Mutations in a minibinder designed against a HipA subdomain protein

The target was the HipA N-terminal subdomain 1 domain-containing protein from Burkholderiales.

Target sequence: MNERVLQAYINDVLIGTLHEANGLWGFQYSHAWLENPNCYALSPHLPLTPNLVMDGATQRPVQWYFDNLLPEEGQRSLLAADAKIDRADAFGLLAYSGHATVFGN

Starting binder sequence: VSVRRLYRHIMRVEDPDGKLLEEFPFSFLFSTDSDDESSFYREFRFLLREYFRRVLRRVRKKYPGKSFTIFIDFIILKA

All structures and binding outcomes below were predicted from modeled interfaces, and none was measured.

(1) For L to R at position 6, R to M at position 12 and F to D at position 74, the predicted effect on binding was unfavorable. Neither the mutant nor the starting binder could be placed reliably on the target, so contacts offered no explanation. The starting binder remained the parent sequence, the best design so far.

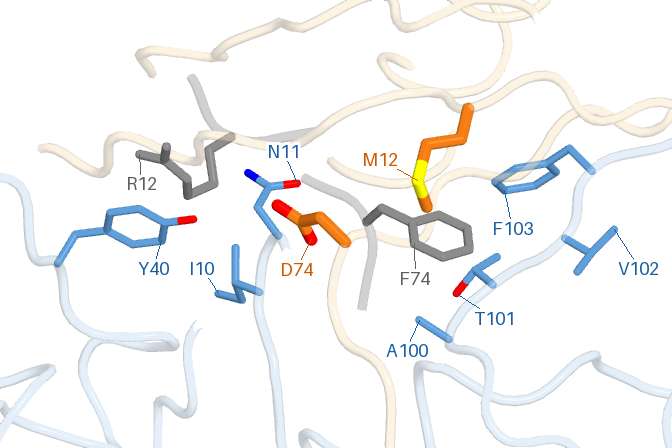
F to D at position 74 and R to M at position 12 near target N11, Y40 and F103, with old side chains gray, new ones orange and target residues blue. Throughout, dashed lines are the polar contacts of just the one model drawn; a bond that most other predictions lack is treated as absent in the text.

(2) R to A at position 5 with L to R at position 77 appeared detrimental to predicted binding. The pair removed a positive charge from the binder's first strand and added one to its third. The pose remained uncertain, and both mutations were dropped.

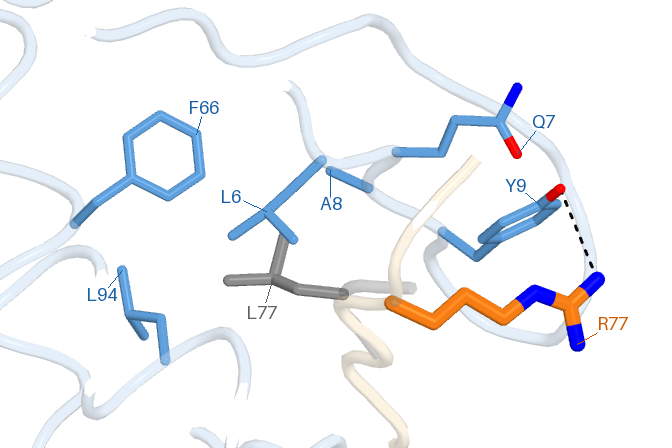
L to R at position 77 near target L6, A8, F66 and L94.

(3) With I to L at position 72 and I to E at position 76, the binder was expected to track the parent sequence closely. Even a new negative charge on the third strand left it without a defined pose. Neither mutation was kept.

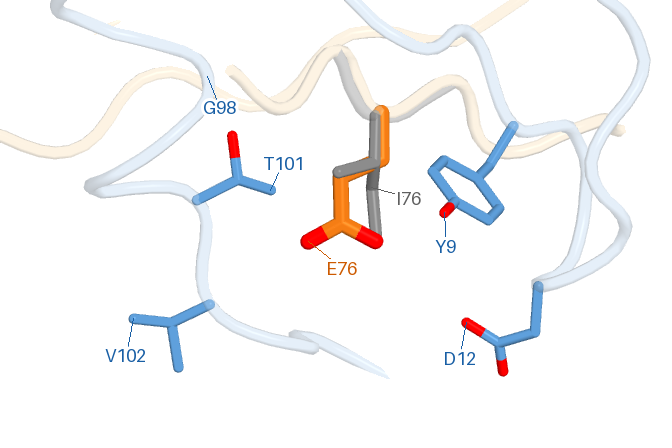
I to E at position 76 near target Y9, D12 and T101.

(4) For R to N at position 8 and F to I at position 74, the computed effect on binding was essentially null. Smaller side chains on the first and third strands produced no dependable interface, and the parent sequence stood.

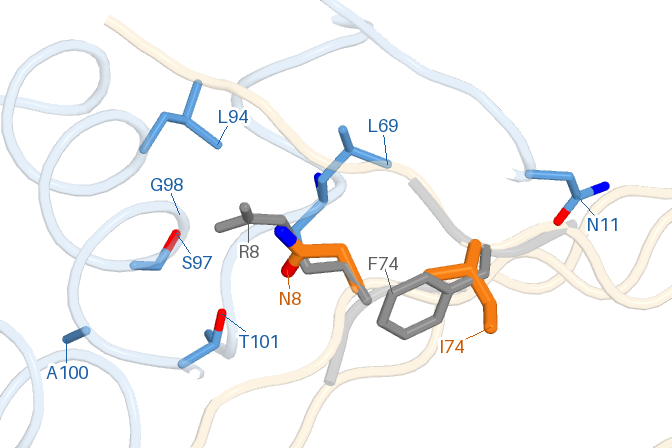
F to I at position 74 and R to N at position 8 near target N11, L69 and S97.

(5) Y to H at position 7, F to I at position 74 and I to R at position 76 appeared inconsequential for modeled binding. This mutant, also carrying I74, again had no settled position on the target and was set aside.

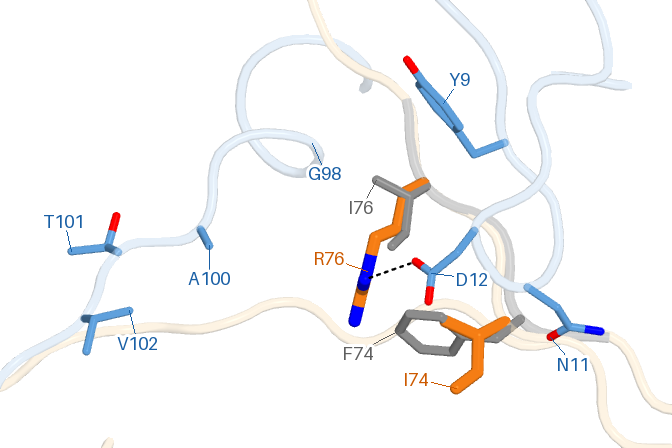
F to I at position 74 and I to R at position 76 near target Y9, N11 and D12.

(6) With L to D at position 6 and F to L at position 74, the binder was predicted to underperform the parent sequence and was discarded. Aspartate generally suits strands poorly, but without a trustworthy pose the cause was unresolved.

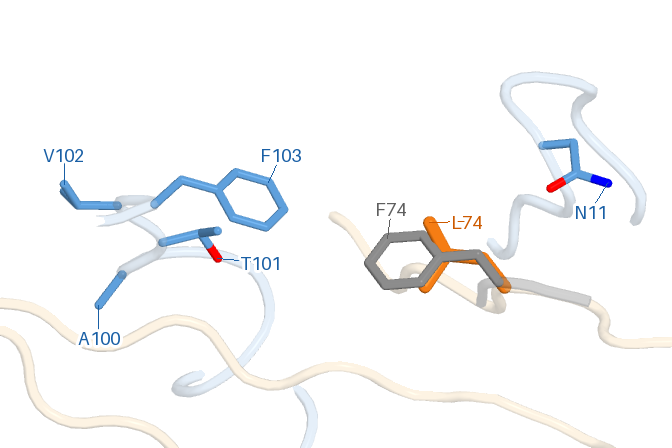
F to L at position 74 near target N11, V102 and F103.

(7) For R to W at position 12 and K to S at position 78, the modeled effect on binding was unfavorable. Both mutations removed positive charges from strands. No contacts could be assigned, and neither was retained.

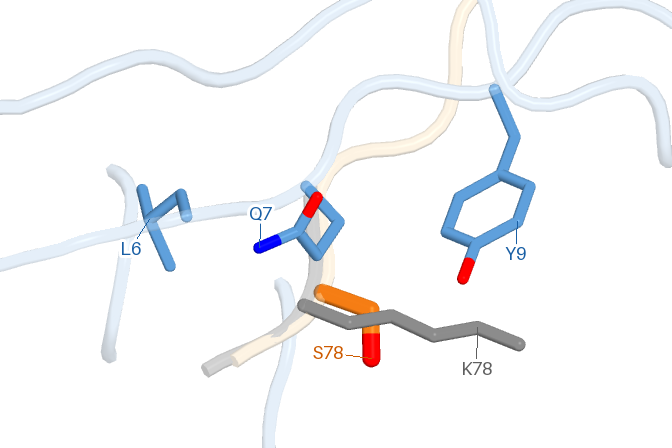
K to S at position 78 near target L6, Q7 and Y9.

(8) R to H at position 12 with A to M at the terminal position 79 appeared harmful to computed binding, and the mutant was dropped. Its placement was unreliable. Every replacement of binder R12 had now fared worse, although always alongside other mutations.

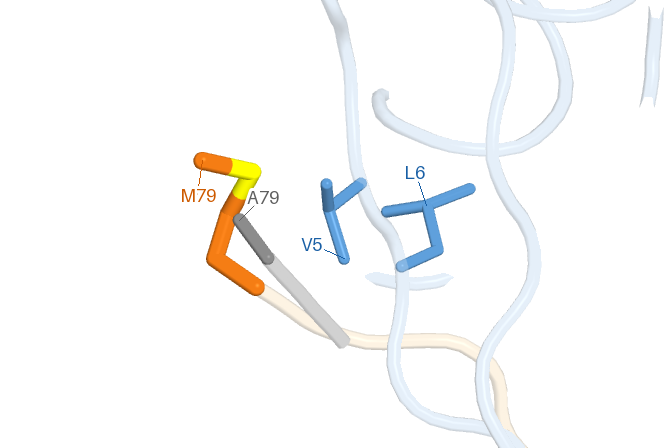
A to M at position 79 near target V5 and L6.

(9) Carrying L to M at position 6, P to E at position 25 and F to Y at position 74, the binder was expected to fall short of the parent sequence. These mutations touched all three strands but yielded no credible pose to explain the decline. None was kept.

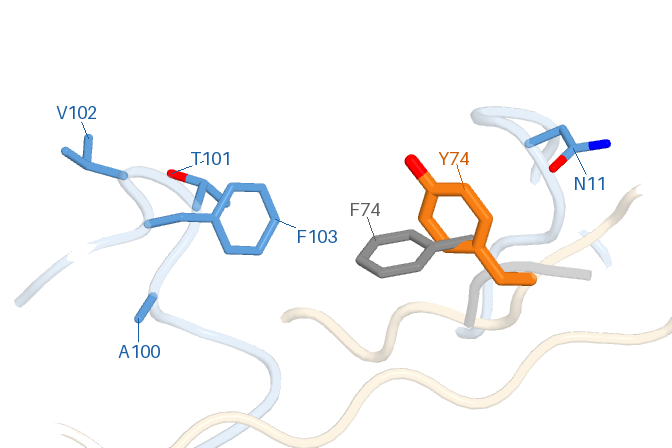
F to Y at position 74 near target N11, A100 and F103.

(10) For L to I at position 20 and F to T at position 74, the predicted effect on binding was favorable, and this mutant became the parent sequence. A well-defined pose emerged. Binder I20, in a loop, rested against target Y40, while the backbone of T74 hydrogen-bonded to both the backbone and side chain of target N11.

The binder's third strand paired with the target strand containing Q7 and Y9. Threonine is small, polar and branched near the backbone, which may have suited an extended strand beside N11. At position 74, mutants with similarly branched isoleucine had been neutral, whereas those with aspartate, leucine or tyrosine had declined. None isolated this position, however, so I20 could share the credit.

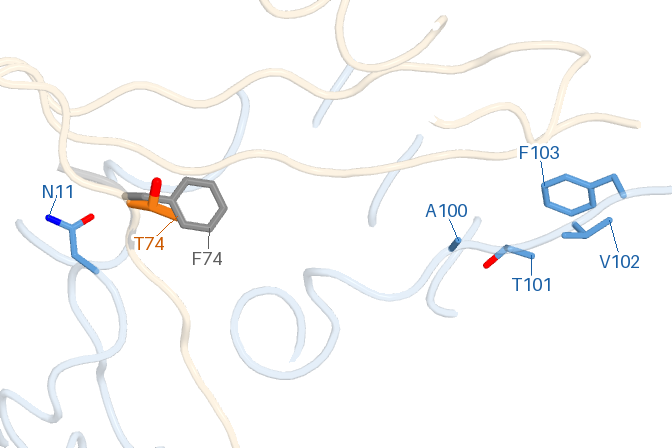
F to T at position 74 near target N11, T101 and F103.

(11) V to M at position 3 with R to D at position 4 appeared detrimental to predicted binding. In the parent sequence, V3 lay against target A100, and R4 formed a salt bridge with target D82 while touching F103. The mutant lost its defined pose and was discarded. Placing a negative charge near D82 was a plausible cause, although the longer methionine may have contributed.

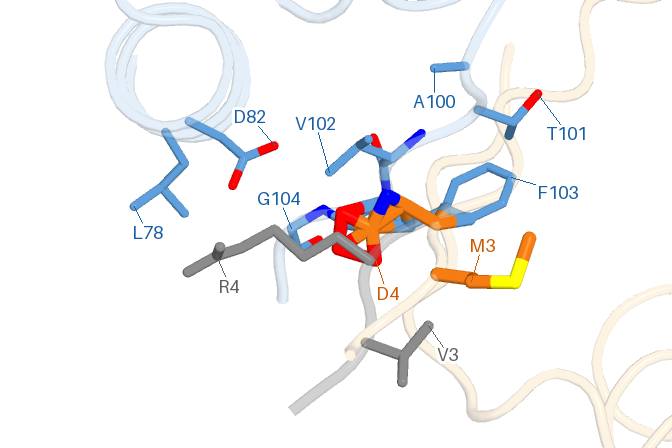
R to D at position 4 and V to M at position 3 near target D82, A100 and F103.

(12) With R to S at position 5, D to N at position 35 and K to R at position 78, the binder was predicted to underperform the parent sequence. Binder R5 had only grazed target A100, and D35 had made no persistent contact. K78 had paired through its backbone with target Q7 and lain against Y9. Arginine preserves the charge and could keep that pairing, so these contacts did not readily explain why the pose became uncertain. The mutations were dropped.

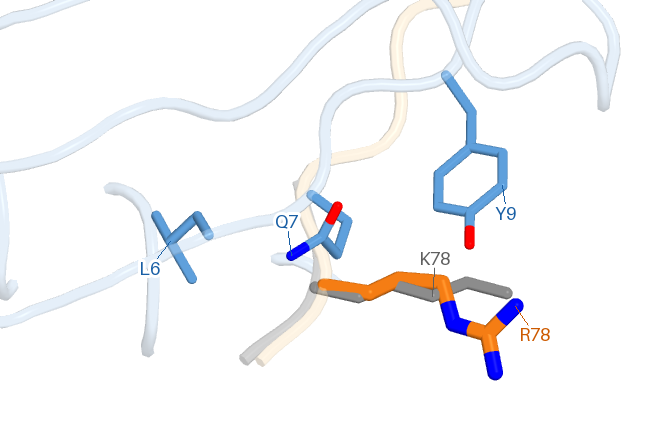
K to R at position 78 near target L6, Q7 and Y9.

(13) For D to Y at position 73 and L to I at position 77, the computed effect on binding was strongly unfavorable. Binder D73 had hydrogen-bonded to target N11 and Y40 and touched I10. L77 had nestled among target L6, A8, F66 and L94. The mutant had no reliable pose and was rejected. Bulky tyrosine may have disrupted the polar site, or isoleucine's different branching may have fitted the hydrophobic pocket poorly.

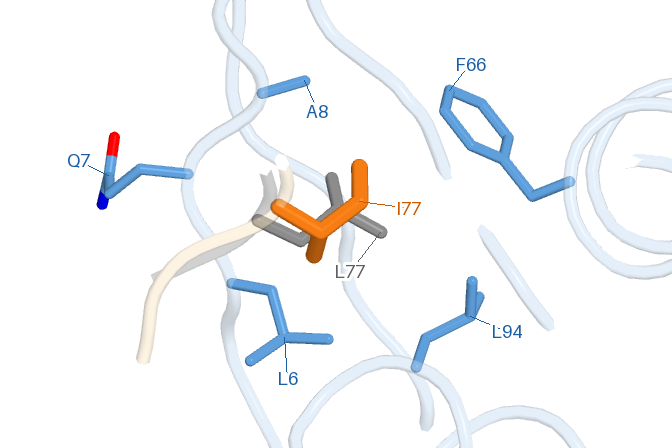
L to I at position 77 near target L6, A8, F66 and L94.

(14) I to L at position 72, D to L at position 73 and I to E at position 75 appeared severely detrimental to modeled binding. Binder I72 had no lasting target contact, but I75 had packed against target I10 and L69. The defined pose vanished, and the parent sequence stood. Leucine cannot supply the side-chain hydrogen bonds of D73, and glutamate would bring a charge onto a hydrophobic patch. Either could account for the loss.

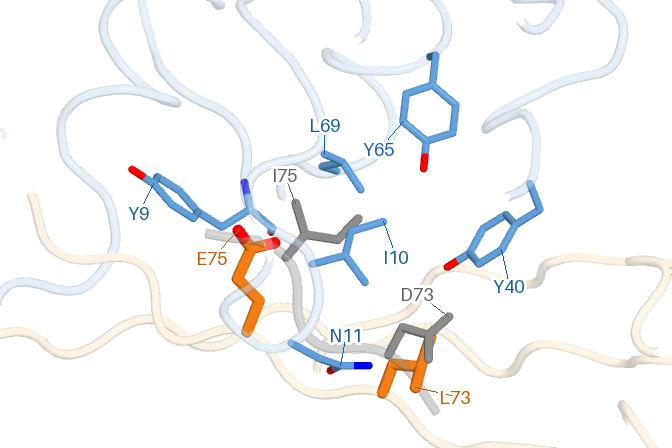
D to L at position 73 and I to E at position 75, overlaid on the parent sequence's pose near target I10, N11, Y40 and L69.

(15) With P to T at position 25 and I to R at position 76, the binder was predicted to outbind the parent sequence and replaced it. On the second strand, P25 had merely brushed target N68 and L69, whereas T25 packed against Y65 and L69 and hydrogen-bonded to N68. Threonine's methyl and hydroxyl groups plausibly suited this partly polar helix surface. R76 preserved the backbone pairing that I76 had made with target Y9, and binder I10 gained contact with target I10. The new contacts pointed toward T25, but it was not tested alone.

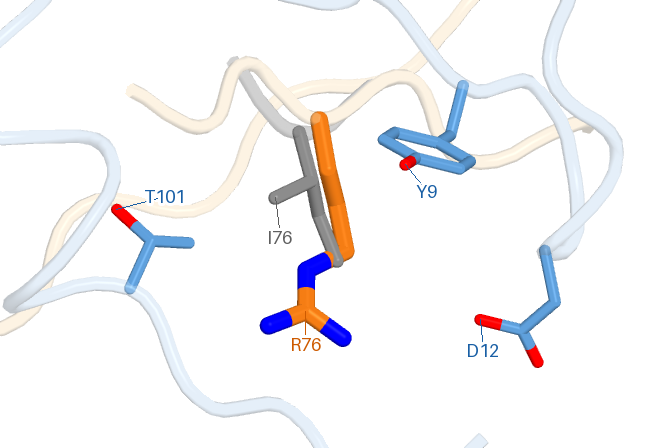
I to R at position 76 near target Y9, D12 and T101.

(16) For R to N at position 8 and A to L at position 79, the predicted effect on binding was favorable, and both were carried forward. Like R8, N8 lay against target L69 and hydrogen-bonded to its backbone, though the bond to S97 was lost. A79 had scarcely reached target V5 and L6, whereas L79 packed against L6 and H99. Elsewhere, binder R5 gained contact with target F103, and binder L29 lost a backbone hydrogen bond to target Q75. Added nonpolar contact at the terminus may have outweighed the losses, although the two mutations were not separated.

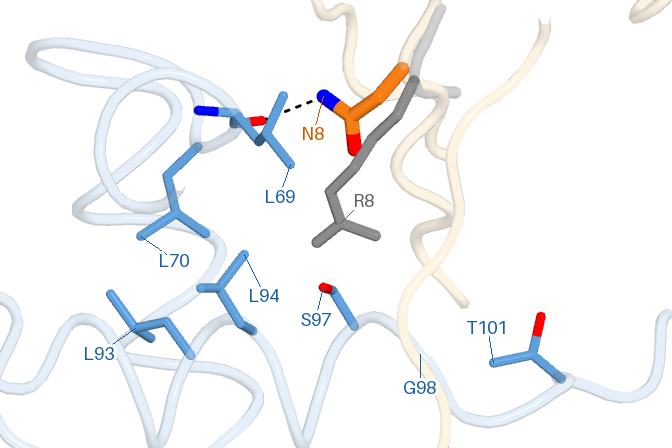
R to N at position 8 near target L69, L70 and S97.

(17) I to R at position 20 with F to Y at position 40 appeared inconsequential for computed binding. R20 kept the contact with target Y40 and added a hydrogen bond to the backbone of A41. On the binder's helix, however, the new tyrosine lost the contact that phenylalanine had made with target F103. Binder R5 also left F103, and binder I10 left target I10 and Y40. Gains and losses may have canceled, and neither mutation was kept.

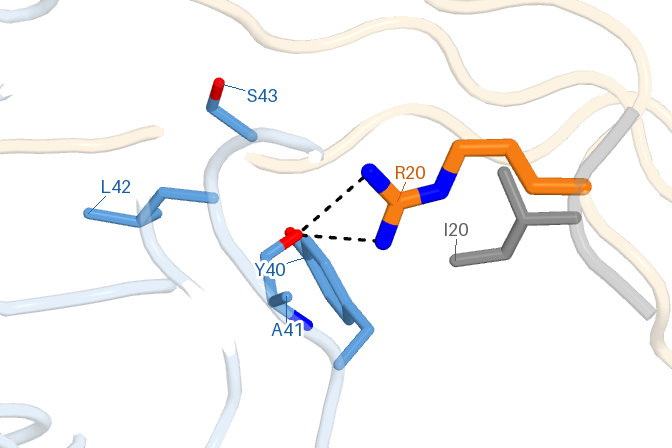
I to R at position 20 near target Y40, A41 and L42.

(18) With L to I at position 6 and E to Y at position 23, the binder was expected to bind less well than the parent sequence. Binder I6 retained contact with target P71 and S97 but exchanged L70 for L79. Y23 abandoned target Y40, the partner of E23, to lie against L42, S43 and P44 and hydrogen-bond to the S43 backbone. The original contacts with L70 or Y40 may have mattered more than their replacements. Both mutations were dropped.

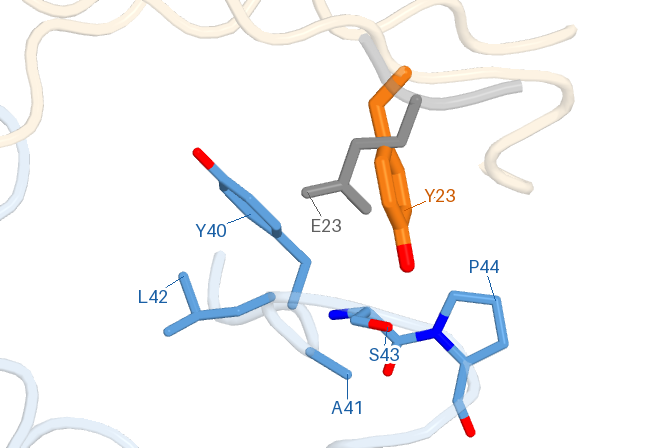
E to Y at position 23 near target Y40, L42, S43 and P44.

(19) For S to I at position 2, R to A at position 49 and Y to F at position 63, the modeled effect on binding was favorable, and all were kept. Positions 2 and 63 lay in loops and position 49 in the helix. None contacted the target consistently before or after mutation, so the contacts did not explain the gain. An indirect effect on the binder's fold was possible.

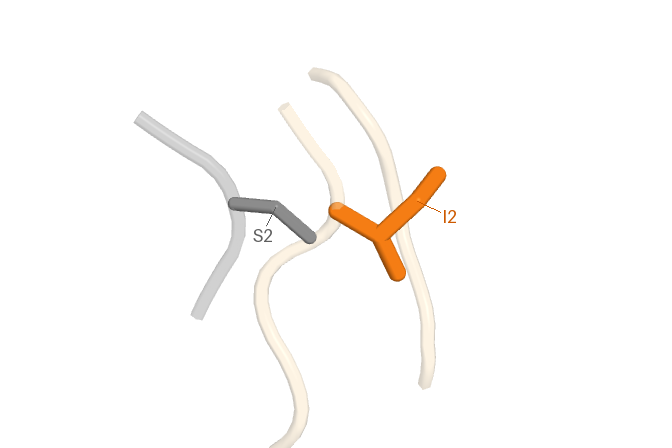
S to I at position 2, with no target residue close enough to be drawn.

Mutant 19 was the best design overall, combining the mutations of mutants 10, 15, 16 and 19. It had a confidently modeled interface and far better predicted binding than the starting binder.

Final binder sequence: VIVRRLYNHIMRVEDPDGKILEEFTFSFLFSTDSDDESSFYREFRFLLAEYFRRVLRRVRKKFPGKSFTIFIDTIRLKL

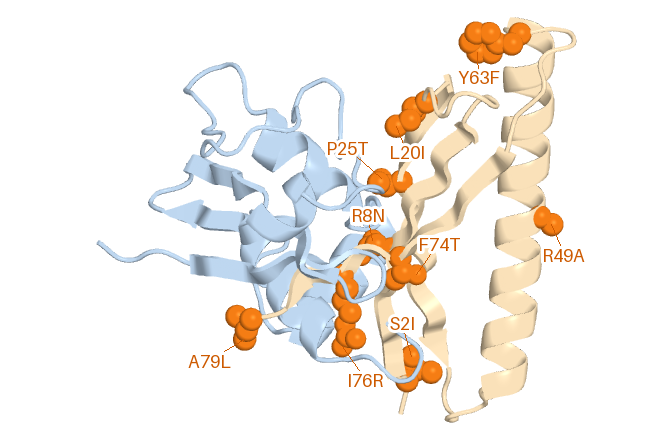
The final complex, with the target pale blue, the binder pale orange and side chains that differ from the start shown as orange spheres.

For this target, the predictions favored a binder strand whose backbone at positions 74, 76 and 78 paired with target N11, Y9 and Q7, respectively. The best design had compact threonine at position 74 and long, basic side chains at 76 and 78. Along the same strand, the predictions favored aspartate at 73 to hydrogen-bond with target N11 and Y40, and aliphatic side chains at 75, 77 and 79. Binder I75 covered target I10 and L69, L77 sat among target L6, A8, F66 and L94, and L79 lay against target L6.

On the first strand, the models favored a positive charge at position 4 opposite target D82, leucine at 6 against target L70 and P71, and a hydrogen-bond donor at 8 for the backbone of target L69. A small side chain with polar and nonpolar parts at position 25 suited target Y65, N68 and L69. Binder I10, R12 and E23 gathered around target Y40, binder L29 met target Q75, and binder E37 and F40 met target F103.

The predictions argued most strongly against nonpolar or aromatic replacements at position 73, a charge at 75 and altered branching at 77. They also disfavored charge reversal at position 4 and the pairing of isoleucine at 6 with tyrosine at 23. Because every mutant combined mutations, these preferences for individual positions remained inferences.